Side-chain changes in a minibinder against a DUF4376 domain protein

The starting design was a 63-residue minibinder that lay along an exposed strand of its target, a DUF4376 domain-containing protein from Sphingomonadaceae. All structures here were modeled, and every effect on binding is a prediction, not a measurement.

Target sequence: MTTTAQSIYDEAPLGAHIRFTDWTPRPPERFKRKLSAWKDRNSSGQLTQRSPAGTGSFPCPATFTLHEGDYGNDGIVVLSVSRVFAVTDQRGFEVTSVPPPGAALVVQAWDDHRELLHVAVDHTTAEAWLEQHGYHRAHVEIVGEAEIATKAA

Starting design: QKYYDFEVYIPDDGGTFYKLRLRGPPEYLKETADKIFAKPSPSIKRKAKKILEEIIKEIKKEQ

Folding the sequences together gives this model.
Amino acid sequence: MTTTAQSIYDEAPLGAHIRFTDWTPRPPERFKRKLSAWKDRNSSGQLTQRSPAGTGSFPCPATFTLHEGDYGNDGIVVLSVSRVFAVTDQRGFEVTSVPPPGAALVVQAWDDHRELLHVAVDHTTAEAWLEQHGYHRAHVEIVGEAEIATKAA
Amino acid sequence: QKYYDFEVYIPDDGGTFYKLRLRGPPEYLKETADKIFAKPSPSIKRKAKKILEEIIKEIKKEQ
Repeated sequence: MTTTAQSIYDEAPLGAHIRFTDWTPRPPERFKRKLSAWKDRNSSGQLTQRSPAGTGSFPCPATFTLHEGDYGNDGIVVLSVSRVFAVTDQRGFEVTSVPPPGAALVVQAWDDHRELLHVAVDHTTAEAWLEQHGYHRAHVEIVGEAEIATKAA
Repeated sequence: QKYYDFEVYIPDDGGTFYKLRLRGPPEYLKETADKIFAKPSPSIKRKAKKILEEIIKEIKKEQ
């Protein structure tokens, strides 16, 4: 079930996988240029960041960011490619999955900045990933565990 | 001279833009760009490769 860009911003959790569509049908594979352009307008990514609407000299809408892919050498991420959408984007969006309870999110945060860097299956794996990559101001957050919600509340 | 960590934004025609986060030593960045963007990708990936190559050139000049 597709929803709006605003609803993704308001409701989707960090680490959700989201697809987007401009409602046009996928061209046949033989039309390579058309298919490539269609894939630019109809694709998917992982939600890594939200930025609230700007109120400074140039008002701008709130945005959210979908991560598309990482590229690296010897296991070290060198290039991360993402796509930034305004909440006013007119396409349809759909959450296809979310991180399960117990998953570990590696998050980089300072001031108002908050960005998901990685999703790991558990805390230990996330800490190892963070140690290997050495990001500044990053920490691990555990997705709302049922054990946390039922026991620590 | 050192590792770098910064972001580059590439606008597209649809009112969105690509965000590239680049991190690591220059030699890894060049090698990564050459390997990953070698495949045919006439759209945004090719633009990203050009910008990445320009950034690598600037970093090497400063060393």

In the binder's second strand, F17, K19, R21 and R23 formed backbone hydrogen bonds with target V84, S82, S80 and V78, respectively. Binder L20 and L22 rested on target L79, while the first helix covered target Y71 and V78. Salt bridges joined binder D12 to target R83 and binder K19 to target E115. Each variant was made from the running best and compared with it.

D5S/L20M/R21N lowered predicted affinity. Binder M20 still lay against target L79 and V81, and position 5 had no steady contact with either side chain. The shorter N21 kept the backbone bond to target S80 but lost arginine's contacts with target Q108 and Y135. The cost could not be assigned to any one change.

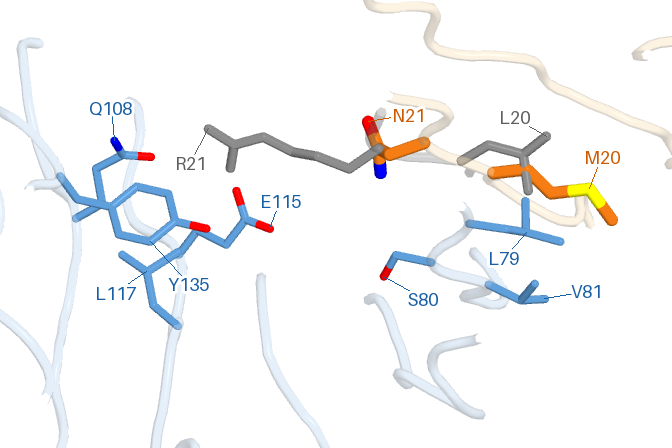
R21N and L20M near target L79, S80, V81 and Y135, with old side chains gray, new ones orange and target residues blue. In every panel, a dashed line is a polar contact in that particular model; some don't hold up in repeat predictions, and the text doesn't count them.

With F17A/K19V/S43D, computed binding went down. The backbone bonds at binder positions 17 and 19 survived, but valine could not replace lysine's hydrogen bond to target Q49 or its salt bridge with target E115. Those losses, or the removal of the ring at 17, may have outweighed a new hydrogen bond from binder D43 to target S36.

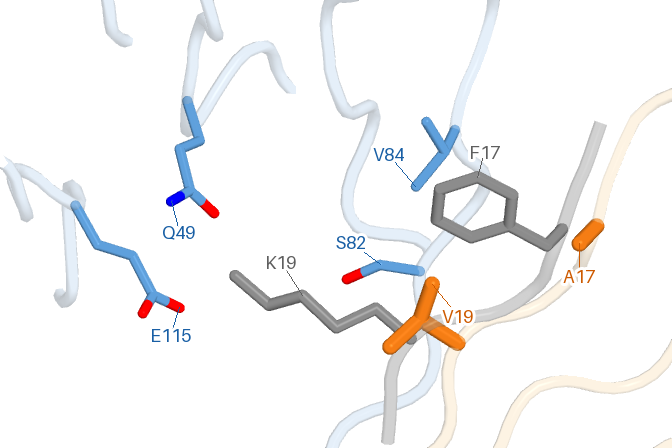
K19V and F17A with target Q49, S82, V84 and E115.

Y9F left predicted affinity about the same. Without its hydroxyl, this ring in the binder's first strand settled against target V84, which it had only grazed before. Nonpolar contacts suit valine, but binder R21 and Y28 lost packing elsewhere, and the change was not kept.

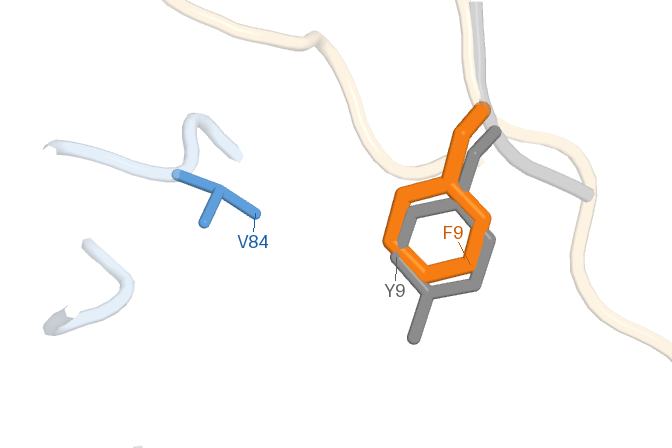
Y9F beside target V84.

L20F made the design more likely to bind, by the model, and became the running best. Like leucine, phenylalanine contacted target L79 and V81, and its broader ring may have covered that hydrophobic patch better in this setting. The pose also shifted, giving binder R23 a salt bridge with target D74 and a hydrogen bond to target Y135. The benefit need not have been entirely local.

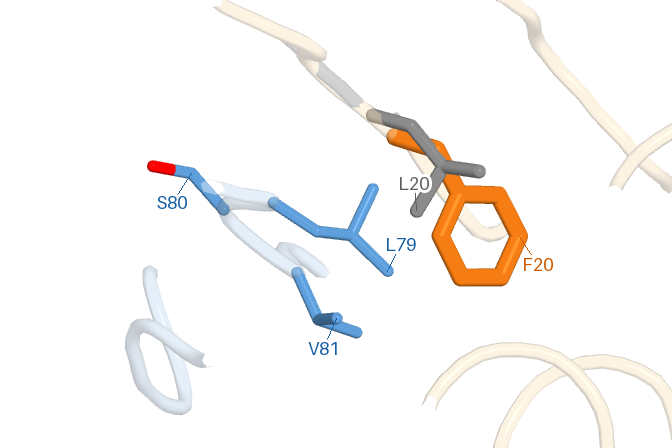
L20F with target L79, S80 and V81.

The predicted effect of G14N was negative. Glycine in this binder loop had just brushed target R91, whereas asparagine lay against target R41. Farther away, binder R23 lost its bonds to target D74 and Y135. Glycine allows backbone angles that are difficult for most residues, so the loop may have needed that freedom.

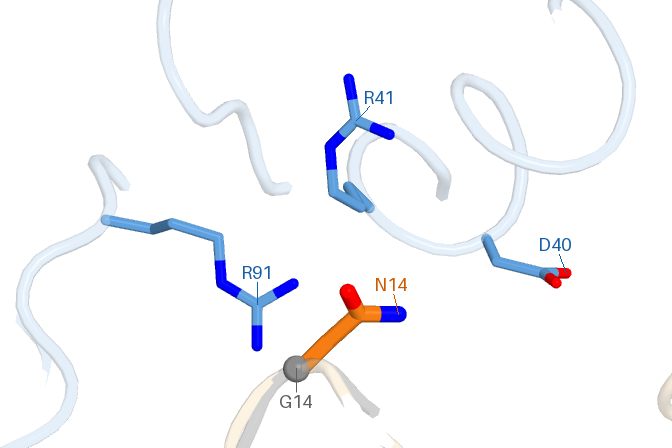
G14N near target D40, R41 and R91.

Predicted affinity fell with T16D/F17N/L22V. Binder D16 formed salt bridges with target R83 and R91, but left target F85 and sat near the like charge of target D89. Binder N17 kept its backbone bond, while the smaller V22 lost leucine's packing against target V77 and L79. The pose moved, and binder D12 lost its own bridge to target R83.

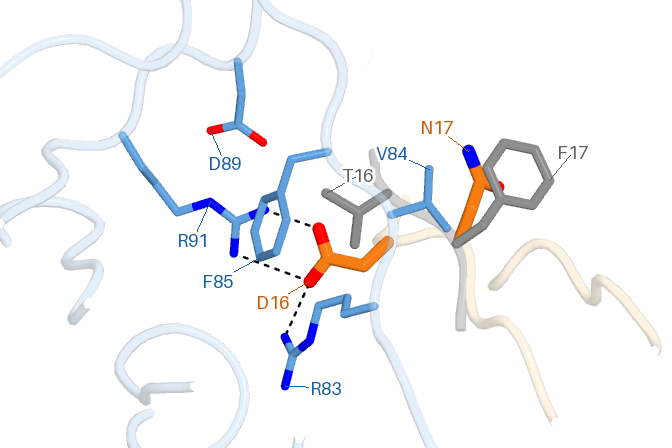
T16D and F17N with target R83, V84, F85, D89 and R91.

K19T/Y28L/I59V sent computed binding sharply down. Threonine at binder position 19 kept only the backbone bond to target S82, giving up lysine's links to target Q49 and E115. Binder Y28 and I59 had both touched target I76, and neither smaller replacement did so in the shifted pose. The large loss could have come from either region or both.

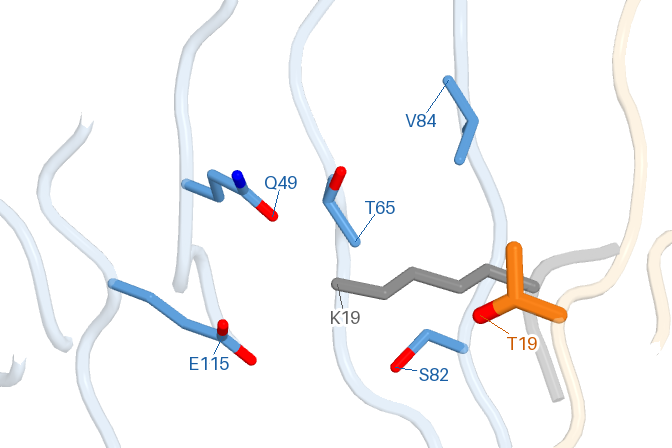
K19T with target Q49, T65, S82, V84 and E115.

T16D alone made the design less likely to bind, by the model. Aspartate traded threonine's hydrogen bond and packing with target R83 for salt bridges to target R83 and R91, and stayed against target F85. However, the pose shifted, breaking the bridges from binder R23 to target D74 and from binder K45 to target E68. An attractive local pairing had apparently come at a price elsewhere.

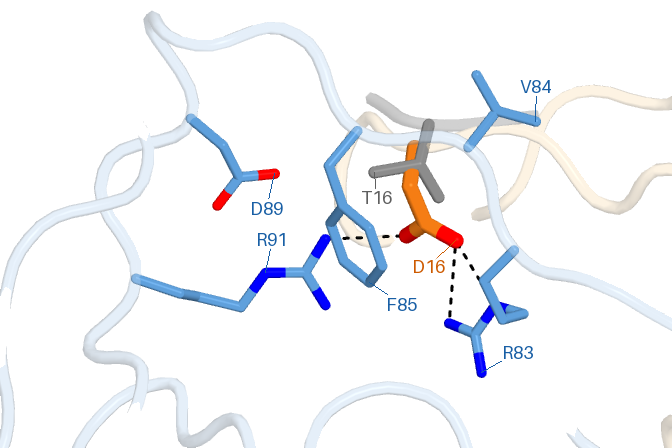
T16D among target R83, V84, F85, D89 and R91.

For Y18A/R21E/A48M, the predicted effect was strongly negative. Alanine removed the binder ring that had lain on target R83. Binder E21 lost both the salt bridge with target E115 and the backbone bond to target S80, while binder M48 found no steady partner. An acid plausibly suited the neighborhood of target E115 poorly, though the changes were not separated and the pose moved.

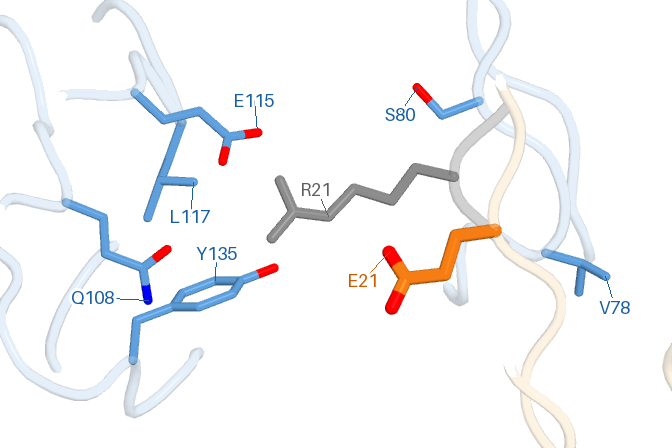
R21E with target V78, S80, Q108, E115 and Y135.

Computed binding went down with E7L/F20L/K60S. Binder L7 removed a negative charge from beside target E115, which might have been expected to help. But binder L20 touched target V81 without reaching L79, and binder S60 lost lysine's contact with target I76. In the altered pose, binder R21 and R23 also lost their salt bridges.

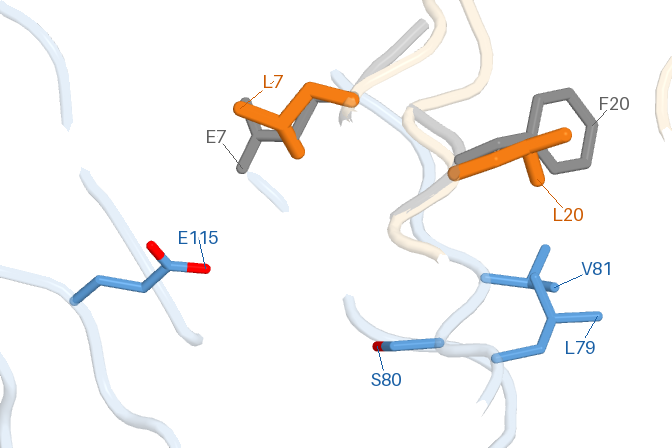
F20L and E7L with target L79, S80, V81 and E115.

K45S/A48Y/I56W, all in the binder's second helix, reduced predicted affinity. Y48 gained a hydrogen bond to target E68 and packing against target V81. Serine, however, gave up lysine's salt bridges with target D40 and E68. Isoleucine had fitted against target G72, N73 and I76, whereas the bulkier W56 had no steady contact once the binder shifted.

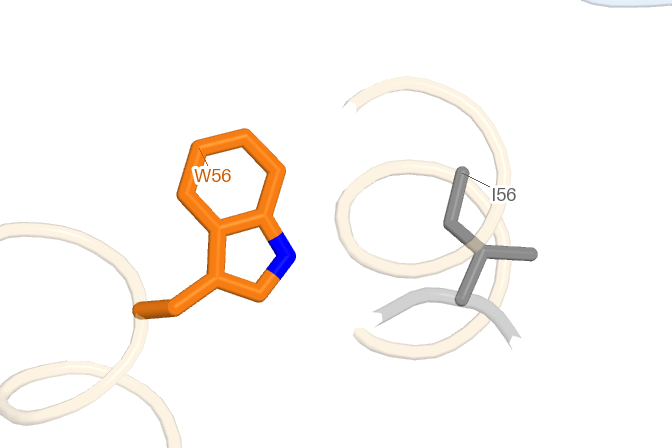
I56W, with the old binder laid onto the new pose and no target residue close enough to be drawn.

F17N on its own made the design far less likely to bind, by the model. The backbone bond to target V84 remained, so the local contacts did not explain the loss. The pose moved, and binder R23 and K45 lost salt bridges. Phenylalanine favors strands more than asparagine does and may have supported the binder's own structure, although the earlier combination containing F17N had suffered less.

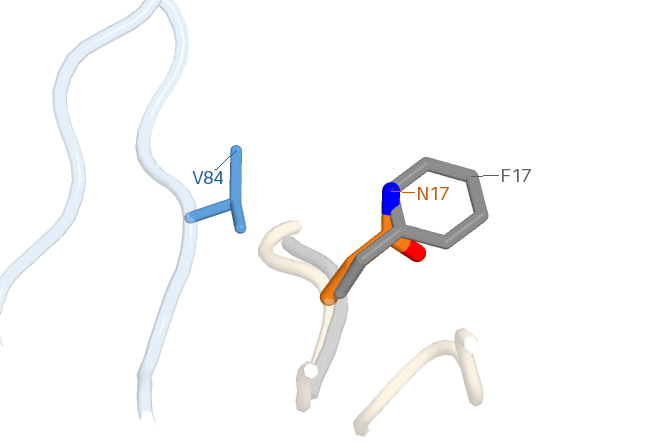
F17N beside target V84.

Y3F/E7R/R46V had a negative predicted effect. The charge changes looked favorable: binder R7 turned a repulsion with target E115 into a salt bridge, and binder V46 removed a positive charge near target R33. But binder F3 lacked the hydroxyl that had bonded to the backbone of target G75. The pose also shifted, separating binder R23 from target D74.

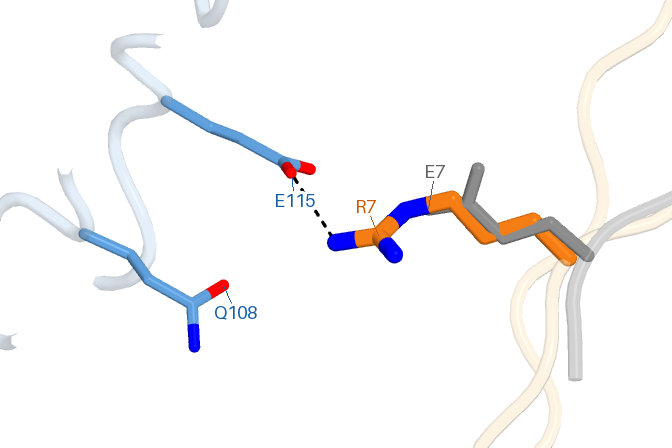
E7R with target Q108 and E115.

With R21N alone, computed binding hardly moved, and the running best stood. Asparagine lost the salt bridge with target E115 but preserved the backbone bond to target S80, and binder E7 no longer sat near that target acid. Together with the variant containing R21E, this suggested that strand pairing mattered more here than a positive charge.

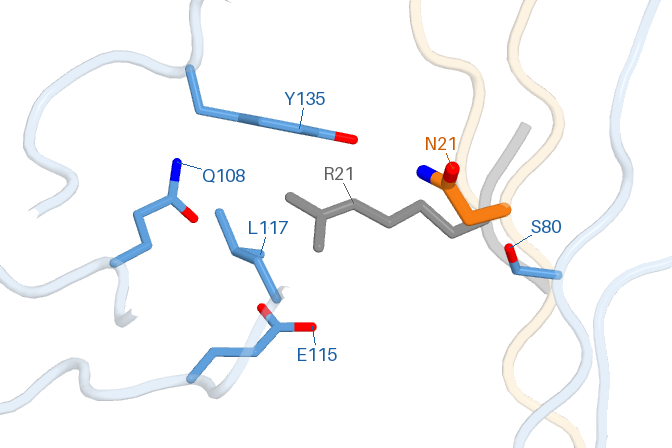
R21N with target S80, Q108, E115, L117 and Y135.

Predicted affinity fell with F20V. Valine at this binder position still touched target L79 but no longer reached V81, and binder R23 lost its bonds to target D74 and Y135 as the pose changed. Valine is hydrophobic and well suited to strands, but was probably too short for this patch.

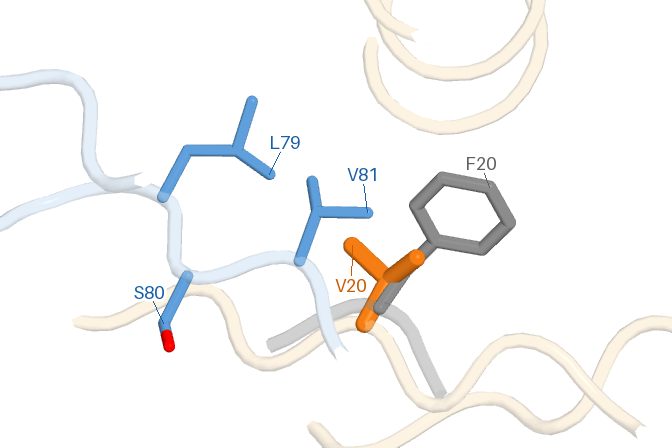
F20V with target L79, S80 and V81.

D5E/T32H/P40L raised predicted affinity and became the running best. Binder P40 had made no steady contact, whereas L40 reached from its loop onto target Y71 and L79, a nonpolar surface suited to leucine. Binder H32 added a hydrogen bond to target N73, while E5, like the aspartate before it, only skimmed target Y135. The pose shifted, and binder R23 exchanged its bonds to target D74 and Y135 for one to the backbone of target G134. L40 and H32 were both plausible contributors, but neither was tested alone.

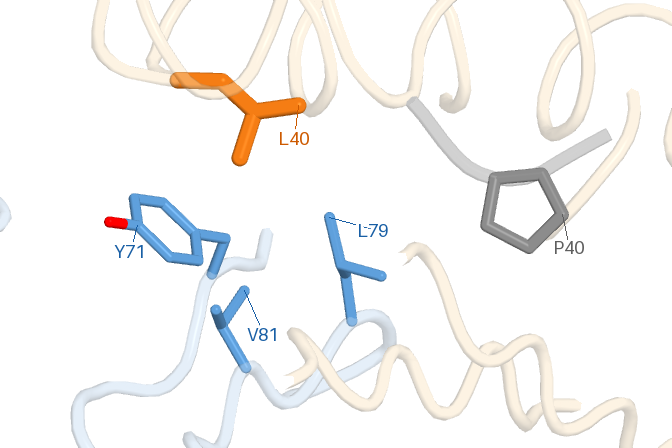
P40L with target Y71, L79 and V81, the old binder laid onto the new pose.

On this new background, T16D had a negative predicted effect. Aspartate again bridged to target R83 and R91 while resting on F85, and the backbone of binder G14 gained a hydrogen bond to target R91. However, binder D16 lay near target D89 and binder D12 near target D40, both pairings of like charges. Binder Y3 also lost its hold on target Q132 and H133. These costs may have outweighed the new bonds.

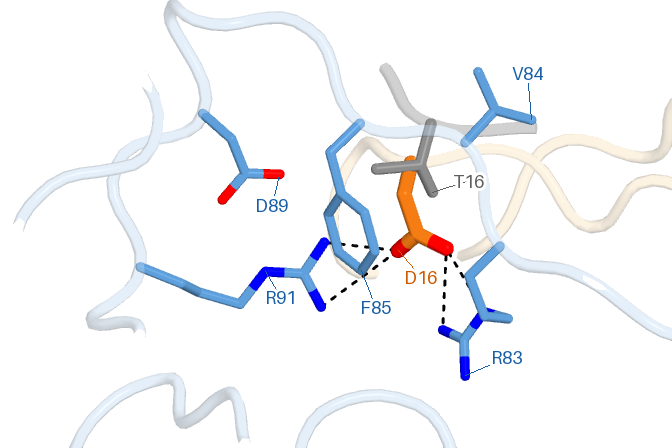
T16D with target R83, F85, D89 and R91.

With D13E/T16D/F20L, computed binding went up, and the variant became the running best. Binder D16 made the same salt bridges, this time without the close approach to target D89. Binder L20 touched target V81 but not L79, which gained a contact with binder F37. Position 13 had no steady target contact before or after. Since T16D alone had twice lowered predicted affinity, and L20F had earlier raised it, the gain seemed to depend on the combination and its background. The contacts did not show which change was decisive.

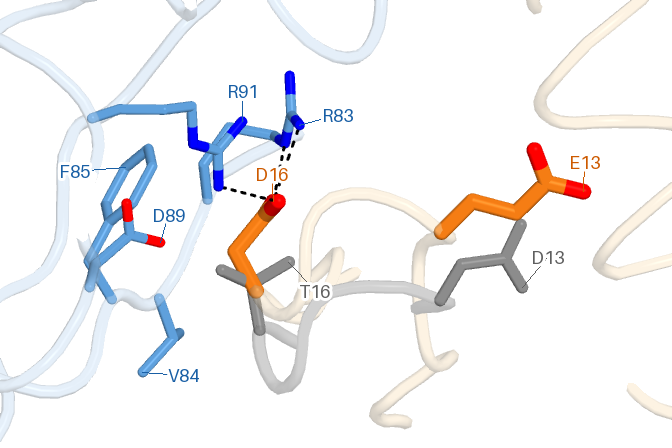
T16D and D13E with target R83, V84, F85, D89 and R91.

This design was the best overall, with a confidently modeled interface and far higher predicted affinity than the start. It carried D5E/D13E/T16D/T32H/P40L, with position 20 restored to leucine.

Final design: QKYYEFEVYIPDEGGDFYKLRLRGPPEYLKEHADKIFAKLSPSIKRKAKKILEEIIKEIKKEQ

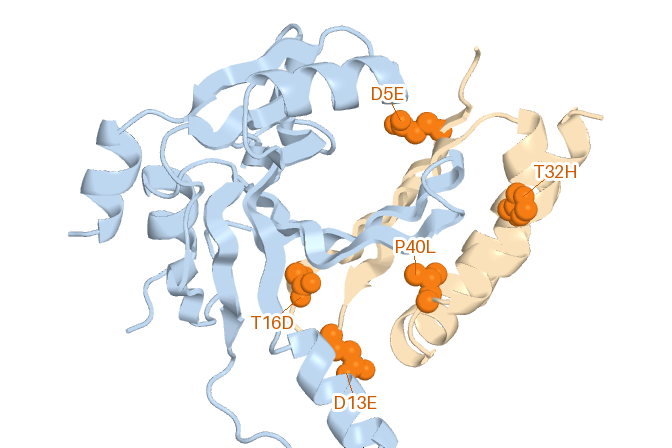
The final complex, with the target pale blue, the binder pale orange and side chains that differ from the start as orange spheres.

Against this target, the predictions favored a binder strand paired through positions 17, 19, 21 and 23 with target V84, S82, S80 and V78. They favored keeping phenylalanine at 17, tyrosine at 18 against target R83, and lysine at 19 reaching target Q49, though only the first was tested alone. Position 21 tolerated asparagine with the pairing intact, and glycine was preferred to asparagine at 14.

The models also favored hydrophobic cover over target Y71, I76, V77, L79 and V81, supplied in the end by binder L20, L22, P25, Y28, I36, F37 and L40. Position 20 suited phenylalanine or leucine, depending on its surroundings. Acids at binder positions 12 and 16 could pair with target R83, and the latter with R91, but aspartate at 16 was part of a gain only alongside other changes. The predictions argued against valine at 20, asparagine at 17, combinations that shortened the side chains on the hydrophobic patch, and counting on a new salt bridge without checking what the rest of the interface gave up.